# Fitting a minibinder to a putative fosfomycin resistance protein

A surface that mixes nonpolar side chains with arginines, histidines and exposed backbone poses a chemical problem: a binder must cover the greasy parts while compensating the polar groups for the water they lose. Here that surface belongs to a Chlorobiales protein annotated as a putative glutathione S-transferase and fosfomycin resistance protein, and the binder is a three-helix design of 68 residues.

Target sequence: MNLTGINQITLRVNDVRLSEEFYAGILGFRVDYRAGANISYLRINSDMLVLVKAETPGTADARDIRVDHFGFRLASDAEVDEAAVYLDDRGVHLVTRPAHRREGRAFFVMDPDGNLIEFYSMNATGLQPLAENIDTRTASDIASDSRRELAAGRDLKKTRRSRK

Starting binder sequence: MSSKALLYKKQEIRVYKYLIRMYSEDPANKEIVELYEEVLEEVENSDLSYEAAVEKFETLEERIERLR

Folding the sequences together gives this model.
């Protein structure tokens, strides 16, 4: 079996046009085809996202869901940070801000139906166990470095908050 | 706290619960997991505003970055 990837997801959505505004208008999917008012076929490169009108109102942000989240890959850590700024500027709430994770640089948002979405740099070696890092700095050096790191992180977070 | 702020706080808590599960599978991550659990418990079991909860999570991530 020679699978080439996960190339399609179909979502049940409350409002197909609202989800098109999010996935096509903001995220950059192309509307490939619409089957009436209730189904929209979106595409980015070879990947397909299908939006199907749900029969009843609901949310993907419910207890005991089986799909925890899905993700979209970006080419680099810098592009992940830029995407976070871009989305914040367009009124998309960042559930978390960019940070280093197992999958590389990553952050999370919600779509209009409460689907959790991860944007990440696809650094599969991004898991960094603390046990391998022996800190040889003095307590004073650690405190000084912490203040510098806090200032750098604060600038990124300020950009996120200014989009409210 | 507004209903929007309450929603945002719950969403961030959901992601940190996921992160705890992911890191807990490897005992080498015990210190990271303990830090996440400490902050998550404080945020989840308190009447902290959304802004105060964000500050707690931001400080947590900076502590973890220093340990890398």
């Amino acid at each position: 079996m020679n699978l080439t990837g996960i190339n399609q997801i179909t979502l049940r959505v409350n409002d197909v046009r609202l989800s098109e505004e999010f996935y096509a208008g903001i995220l950059g999917f192309r509307v490939d085809y619409r089957a009436g008012a209730n189904i929209s076929y979106l595409r980015i490169n070879s990947d397909m996202l299908v939006l199907v009108k749900a029969e009843t109102p609901g949310t993907a942000d419910a207890r005991d869901i089986r799909v925890d989240h899905f993700g979209f890959r970006l080419a680099s850590d810098a592009e992940v940070d830029e995407a976070a700024v871009y989305l914040d500027d367009r009124g998309v709430h960042l559930v978390t801000r960019p940070a280093h994770r197992r999958e590389g640089r990553a952050f999370f948002v919600m779509d209009p139906d409460g689907n959790l979405i991860e944007f990440y740099s696809m650094n599969a070696t991004g898991l960094q166990p603390l046990a391998e890092n022996i800190d040889t700095r003095t307590a004073s050096d650690i405190a000084s470095d912490s203040r510098r790191e806090l200032a750098a992180g604060r600038d990124l977070k300020k950009t996120r908050r200014s989009r409210k | 706290m507004s209903s929007k702020a309450l929603l945002y706080k719950k969403q961030e808590i959901r992601v940190y619960k996921y992160l705890i599960r992911m890191y807990s599978e490897d005992p080498a991550n015990k210190e990271i997991v303990e830090l996440y659990e400490e902050v998550l418990e404080e945020v989840e079991n308190s009447d902290l505003s959304y802004e105060a909860a964000v500050e707690k999570f931001e400080t947590l991530e900076e502590r973890i970055e220093r340990l890398r």

All structures and binding effects described here are computed rather than measured. Each variant is made from, and compared with, the best design so far, called the incumbent.

## 1. Y8S

With Y8S introduced, the predicted affinity for the target falls sharply. Tyr8, on the binder's first helix, rests against target His93, whereas the serine variant has no reliably modelled placement. Losing the broad aromatic surface probably removes an important support. The starting design remains the incumbent.

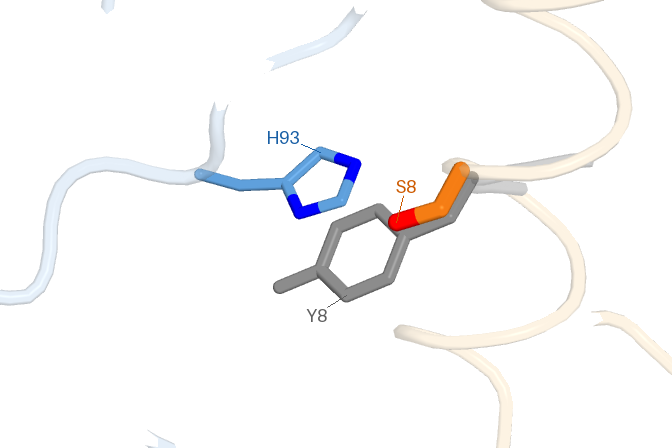
Y8S laid onto the incumbent's pose near target His93, with the old side chain gray, the new one orange and target residues blue. Throughout, dashed lines are the polar contacts of just the one model drawn; the discussion ignores those that don't recur across predictions.

## 2. Q11A and A28M

The Q11A/A28M variant yields a predicted affinity gain. On the first helix, Ala11 keeps the contacts that glutamine makes with target Val95 and Met110. In the following loop, Met28 reaches target Pro129, where alanine has no consistent partner.

The binder shifts, bringing its Leu7 and Tyr8 against target Met110 and its Ile32 against target Leu127, while its Arg14 loses a salt bridge to target Asp61. Broader nonpolar contact plausibly explains the gain, though neither replacement can be credited alone. Both carry forward in the new incumbent.

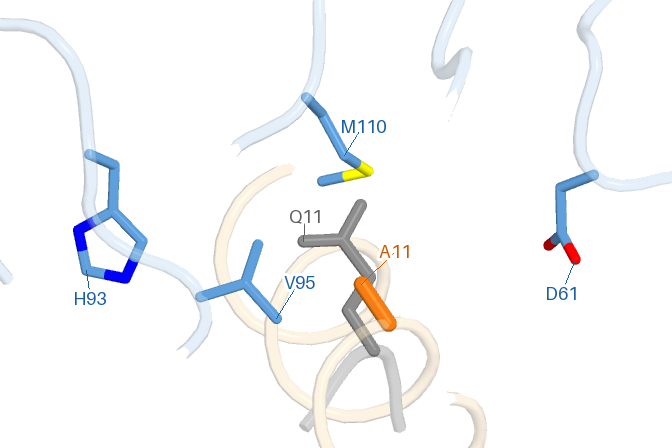
Q11A beside target Asp61, His93, Val95 and Met110.

## 3. V15L and Y36R

After V15L and Y36R, the binder is expected to show a large loss in affinity. In the incumbent, Val15 sits among target Thr96, Phe108 and Leu116, and Tyr36 on the second helix hydrogen-bonds to target Arg101. The variant has no dependable pose and is dropped. Leucine may crowd the patch, or the new arginine may repel Arg101.

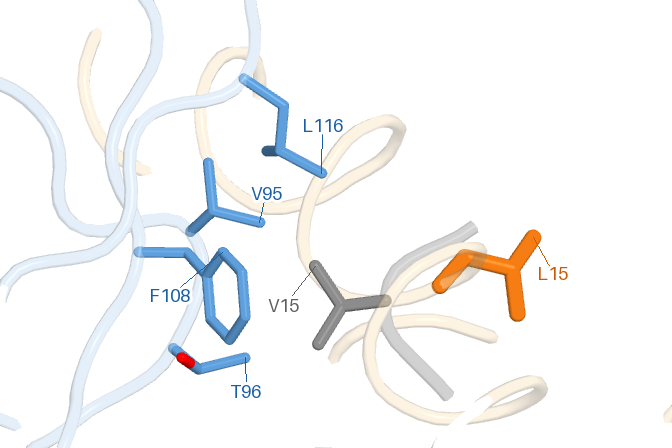
V15L laid onto the incumbent's pose among target Val95, Thr96, Phe108 and Leu116.

## 4. R14G and E61D

The R14G/E61D variant may well bind far less tightly than the incumbent, according to the prediction. Binder Arg14 ordinarily hydrogen-bonds to the backbone of target Asp68 and leans on Leu116, while Glu61 on the third helix pairs with target Arg101. Glycine removes one side chain and tends to loosen helices, and aspartate shortens the other. No convincing complex emerges, and neither replacement is kept.

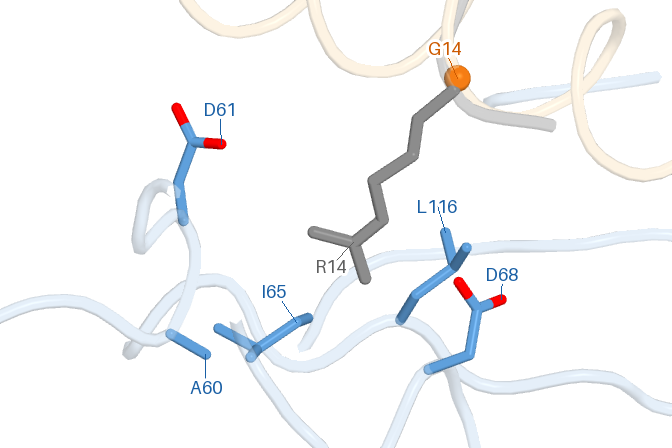
R14G laid onto the incumbent's pose near target Asp61, Asp68 and Leu116.

## 5. A11L and Y23L

With A11L and Y23L introduced, computed affinity drops steeply, and the binder's placement becomes uncertain. Leucine may be too bulky where Ala11 meets target Val95 and Met110. It also cannot reproduce the hydrogen bond from binder Tyr23 to the backbone of target Arg102, and may fit Arg102 and Leu127 less well than the ring does. The incumbent stands.

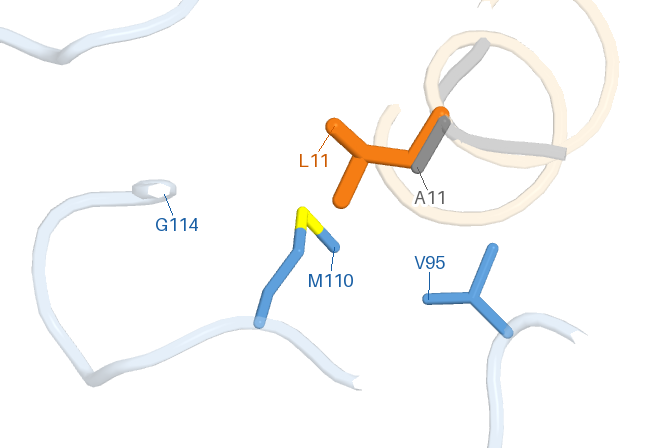
A11L laid onto the incumbent's pose beside target Val95, Met110 and Gly114.

## 6. A11E and M28G

The A11E/M28G variant brings a large predicted affinity loss and is set aside. It has no trustworthy pose, so the old contacts are the only guide. Glutamate would put a charge against the target's nonpolar Val95 and Met110, and glycine removes the side chain that meets target Pro129. Either could be costly.

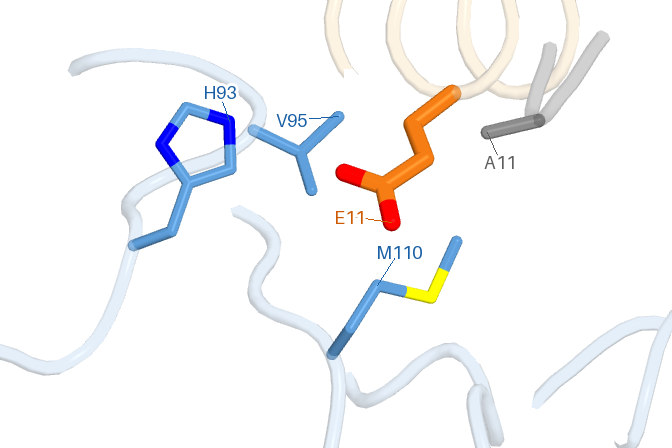
A11E near target His93, Val95 and Met110.

## 7. K10D and E12D

After K10D and E12D, the binder is predicted to lose much of its affinity, so the incumbent stays. Binder position 10 has no consistent partner before or after. Glu12 forms a salt bridge with target Arg160, but the shorter Asp12 lies against target Val95 instead. The binder also moves, separating its Tyr23 from target Leu127 and the Arg102 backbone, and its Met28 from target Pro129. These distant losses may add to the local one.

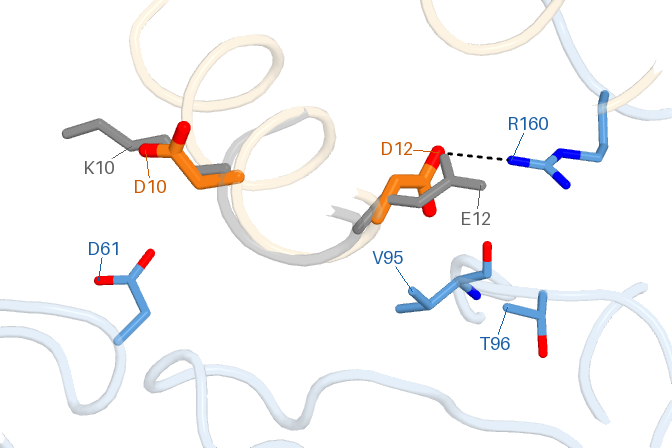
E12D and K10D with target Asp61, Val95, Thr96 and Arg160.

## 8. E61D

Taken alone, E61D is predicted to bind less tightly than the incumbent and is not retained. Asp61 of the binder preserves the salt bridge to target Arg101, but the pose shifts, perhaps to accommodate its shorter reach. New salt bridges form to target Arg102 and Arg105, while contacts with target Leu127, Pro129 and Leu130 are lost. The extra ion pairs apparently do not repay the lost packing.

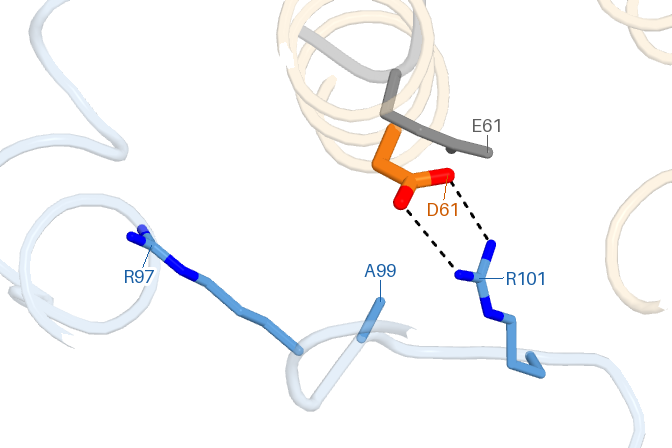
E61D beside target Arg97, Ala99 and Arg101.

## 9. N29F

With N29F introduced, the predicted affinity rises. Asn29, in the binder loop after the first helix, only grazes target Leu127, whereas Phe29 lies against target Arg102, Leu127, Gln128 and Pro129. A flat aromatic ring suits both arginine and proline, which may explain the gain.

Elsewhere, binder Glu12 and Glu58 gain salt bridges to target Arg161, while binder Met22 and Tyr23 lose contact with target Arg102 and Leu127, respectively. N29F joins Q11A and A28M in the incumbent.

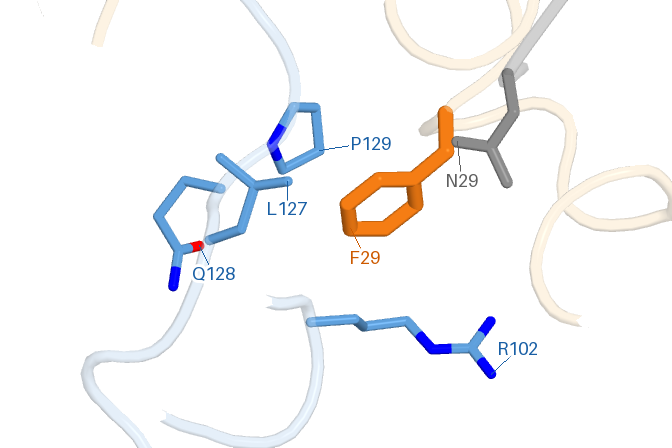
N29F with target Arg102, Leu127, Gln128 and Pro129.

## 10. Y23N

Variant Y23N gives a large predicted affinity loss and is discarded. Binder Tyr23 both rests on target Arg102 and hydrogen-bonds to its backbone, and with asparagine no credible complex is found. Although asparagine can form hydrogen bonds, it is probably too short to reach this one, and it offers no ring.

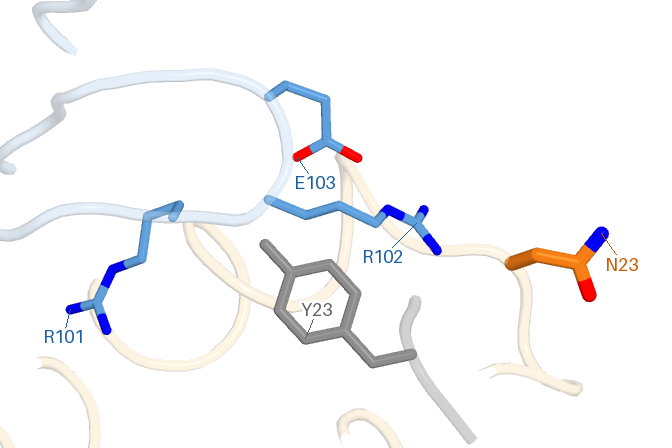
Y23N laid onto the incumbent's pose near target Arg101, Arg102 and Glu103.

## 11. Y50D and R68Q

After Y50D and R68Q, the binder is expected to fall far below the incumbent in affinity. Tyr50 on the third helix touches and hydrogen-bonds to target His93, while Asp50 finds no lasting partner. At the binder's end, Arg68 engages target His100 and Leu127; Gln68 meets target Ala99 and His100, bonding to the latter's backbone. The altered pose also costs binder Tyr23 its hydrogen bond. The two effects cannot be separated, and both replacements are dropped.

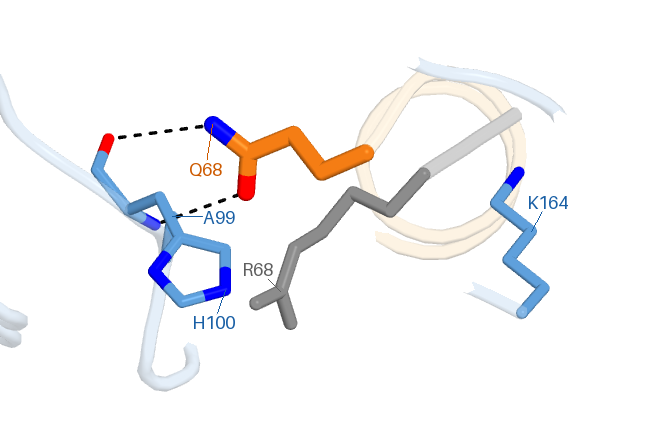
R68Q near target Ala99, His100 and Lys164, with the old binder laid onto the new pose.

## 12. Y36K and E61Y

The Y36K/E61Y variant is predicted to bind far less tightly, and it cannot be placed reliably. Binder Tyr36 and Glu61 both hold target Arg101, by a hydrogen bond and a salt bridge respectively. Removing the negative partner while adding a positive neighbor probably makes the site inhospitable to arginine. The incumbent is unchanged.

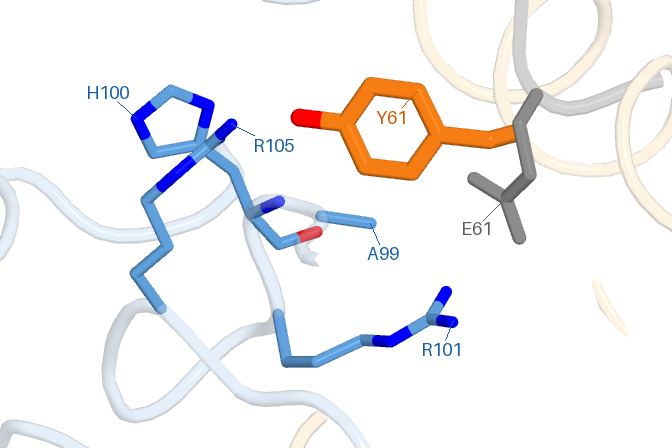
E61Y laid onto the incumbent's pose near target Ala99, His100, Arg101 and Arg105.

## 13. Y8S and E62R

With Y8S and E62R introduced, modelled affinity falls sharply, and neither carries forward. Binder Ser8 touches and hydrogen-bonds to target His93 but lacks tyrosine's contact with Met110. Binder position 62 has no steady partner in either form. The pose shifts, and both salt bridges to target Arg161 disappear. Since Y8S alone is very damaging in the starting design, it is the likelier cause.

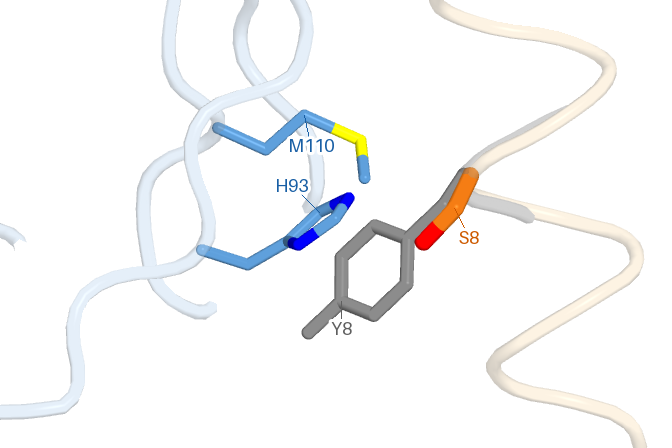
Y8S beside target His93 and Met110, with the old binder laid onto the new pose.

## 14. L35D

Variant L35D leads to a predicted affinity loss and is not kept. Leu35 on the second helix merely brushes target Leu130, and Asp35 has no stable contact, so local contacts explain little. The effect may be indirect: the binder shifts, its Phe29 leaves target Leu127 and Gln128, and its Glu12 loses the bridge to target Arg161.

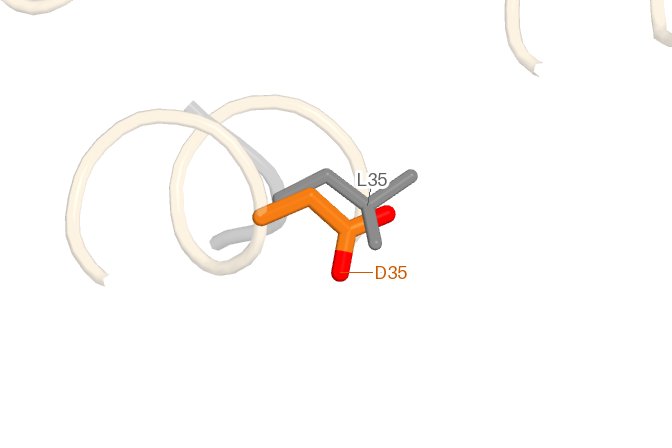
L35D with the old binder laid onto the new pose and no target residue close enough to draw.

## 15. E12V and F29N

After E12V and F29N, the binder shows a large computed loss in affinity. Its Glu12 contacts target Thr96 and pairs with Arg161, whereas Val12 only skims target Val95. Returning to Asn29 gives up all the ring's contacts, and binder Met28 and Ile32 also disengage from target Pro129 and Leu127. Reversing an earlier gain probably contributes, though its share is unknown. The incumbent holds.

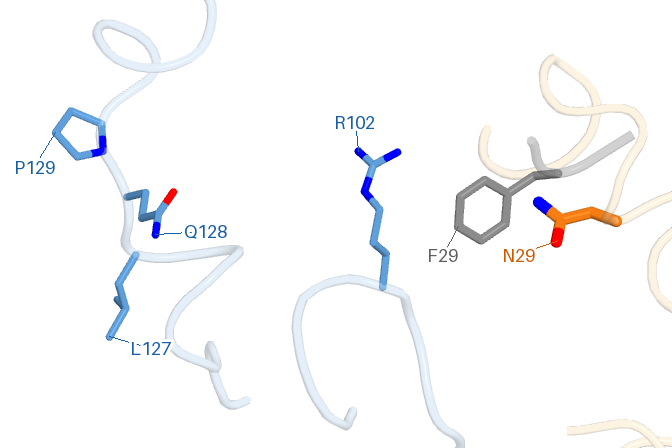
F29N with target Arg102, Leu127, Gln128 and Pro129.

## 16. V15F and Y16Q

The V15F/Y16Q variant may well bind far more weakly, as modelled, and is rejected. No well-defined pose emerges. Binder Tyr16 has only glancing contact with target Thr96 and Arg101, so suspicion falls on phenylalanine overfilling valine's place against target Thr96, Phe108 and Leu116. A paired replacement cannot prove this.

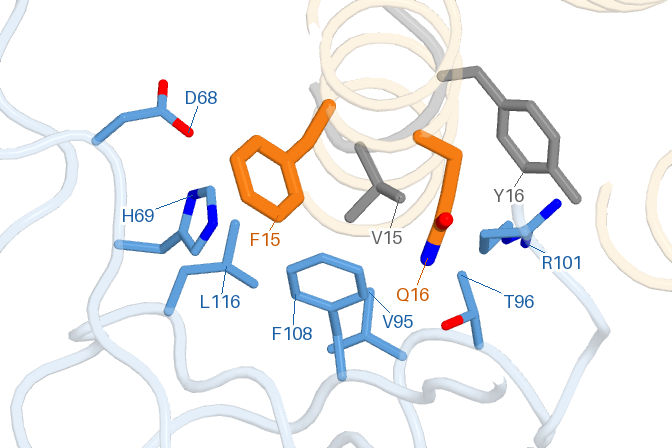
V15F and Y16Q laid onto the incumbent's pose near target Thr96, Arg101, Phe108 and Leu116.

## 17. M28F and L67V

With M28F and L67V introduced, predicted affinity drops far below the incumbent's, and neither is adopted. Binder residue 28 moves from target Pro129 to Ile134 and Ala139, and binder residue 67, on the third helix, from target Leu130 to Thr138 and Ile142. Binder Phe29 also loses target Leu127 and Gln128. Both replacements remain hydrophobic, which suggests that shape matters here too.

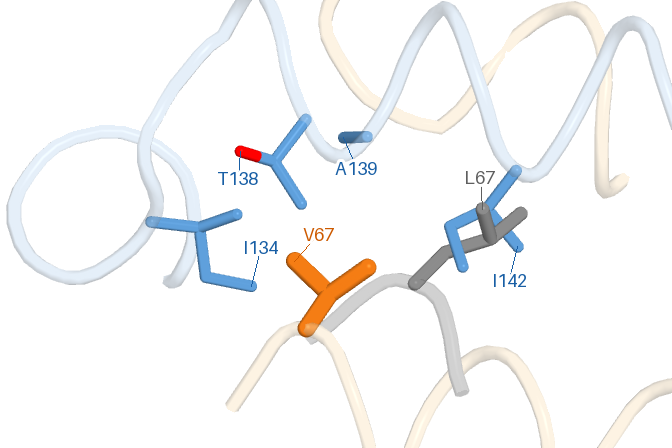
L67V near target Ile134, Thr138, Ala139 and Ile142, with the old binder laid onto the new pose.

## 18. F29Y

Variant F29Y gives approximate parity in predicted affinity, so the incumbent keeps phenylalanine. Binder Tyr29 still lies against target Arg102 but no longer against Leu127, Gln128 or Pro129, and binder Arg68 also loses target Leu127. That these losses cost so little suggests that a ring against Arg102 may be this position's main contribution.

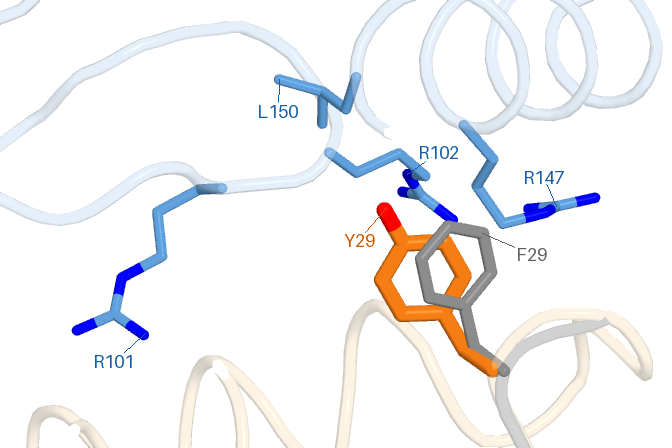
F29Y near target Arg101, Arg102, Arg147 and Leu150, with the old binder laid onto the new pose.

## 19. V15A and V54K

After V15A and V54K, the binder is expected to suffer a large affinity loss, and the incumbent remains. Binder Ala15 keeps target Phe108 but loses Thr96 and Leu116, probably underfilling the patch. On the third helix, Val54 rests on target Arg161, whereas Lys54 only brushes target His93 and Leu94. Both salt bridges to Arg161 vanish as the pose shifts, possibly through repulsion by the lysine.

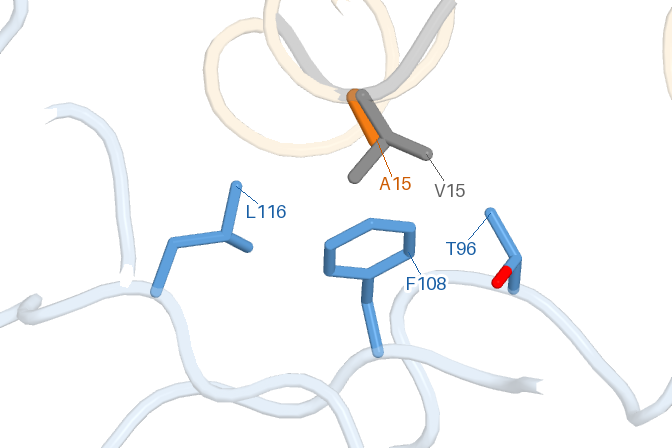
V15A beside target Thr96, Phe108 and Leu116, with the old binder laid onto the new pose.

## What this target wants from a binder

The best design is variant 9, which carries Q11A, A28M and N29F. Its interface is modelled with confidence, and its predicted binding is far better than that of the start.

Final binder sequence: MSSKALLYKKAEIRVYKYLIRMYSEDPMFKEIVELYEEVLEEVENSDLSYEAAVEKFETLEERIERLR

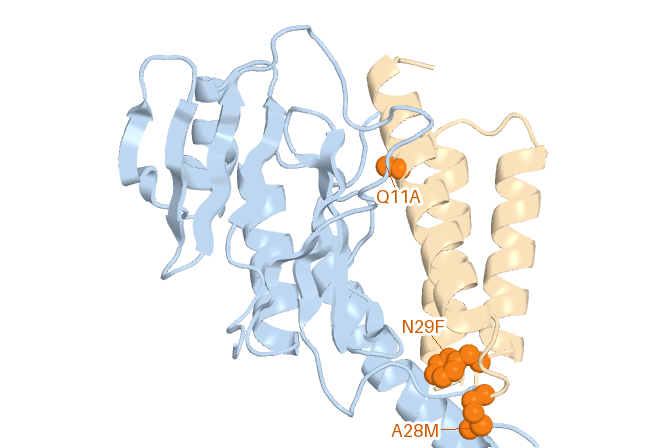
The final complex, with the target pale blue, the binder pale orange and side chains that differ from the start shown as orange spheres.

The predictions favor a first helix fitted closely to target His93, Val95, Phe108, Met110 and Leu116. On the binder, that means an aromatic Tyr8, a small Ala11 and a medium-sized Val15, with Arg14 reaching the backbone of target Asp68. They also favor binder Tyr23 and a ring at position 29, phenylalanine or tyrosine, against target Arg102, with binder Met28 on target Pro129.

Around this core, the favored design gives the target's polar residues partners of suitable reach: binder Tyr36 and Glu61 for target Arg101, binder Glu12 and Glu58 for target Arg161, and binder Tyr50 for target His93. The evidence is most direct at binder positions 8, 23, 29, 35 and 61, where replacements occur singly.

The predictions argue against trading the interface rings for short polar side chains, shortening binder Glu61 or placing an acid at position 35. More tentatively, they disfavor resizing binder Val15, putting leucine or glutamate at position 11, and bringing positive charges close to the target's arginines.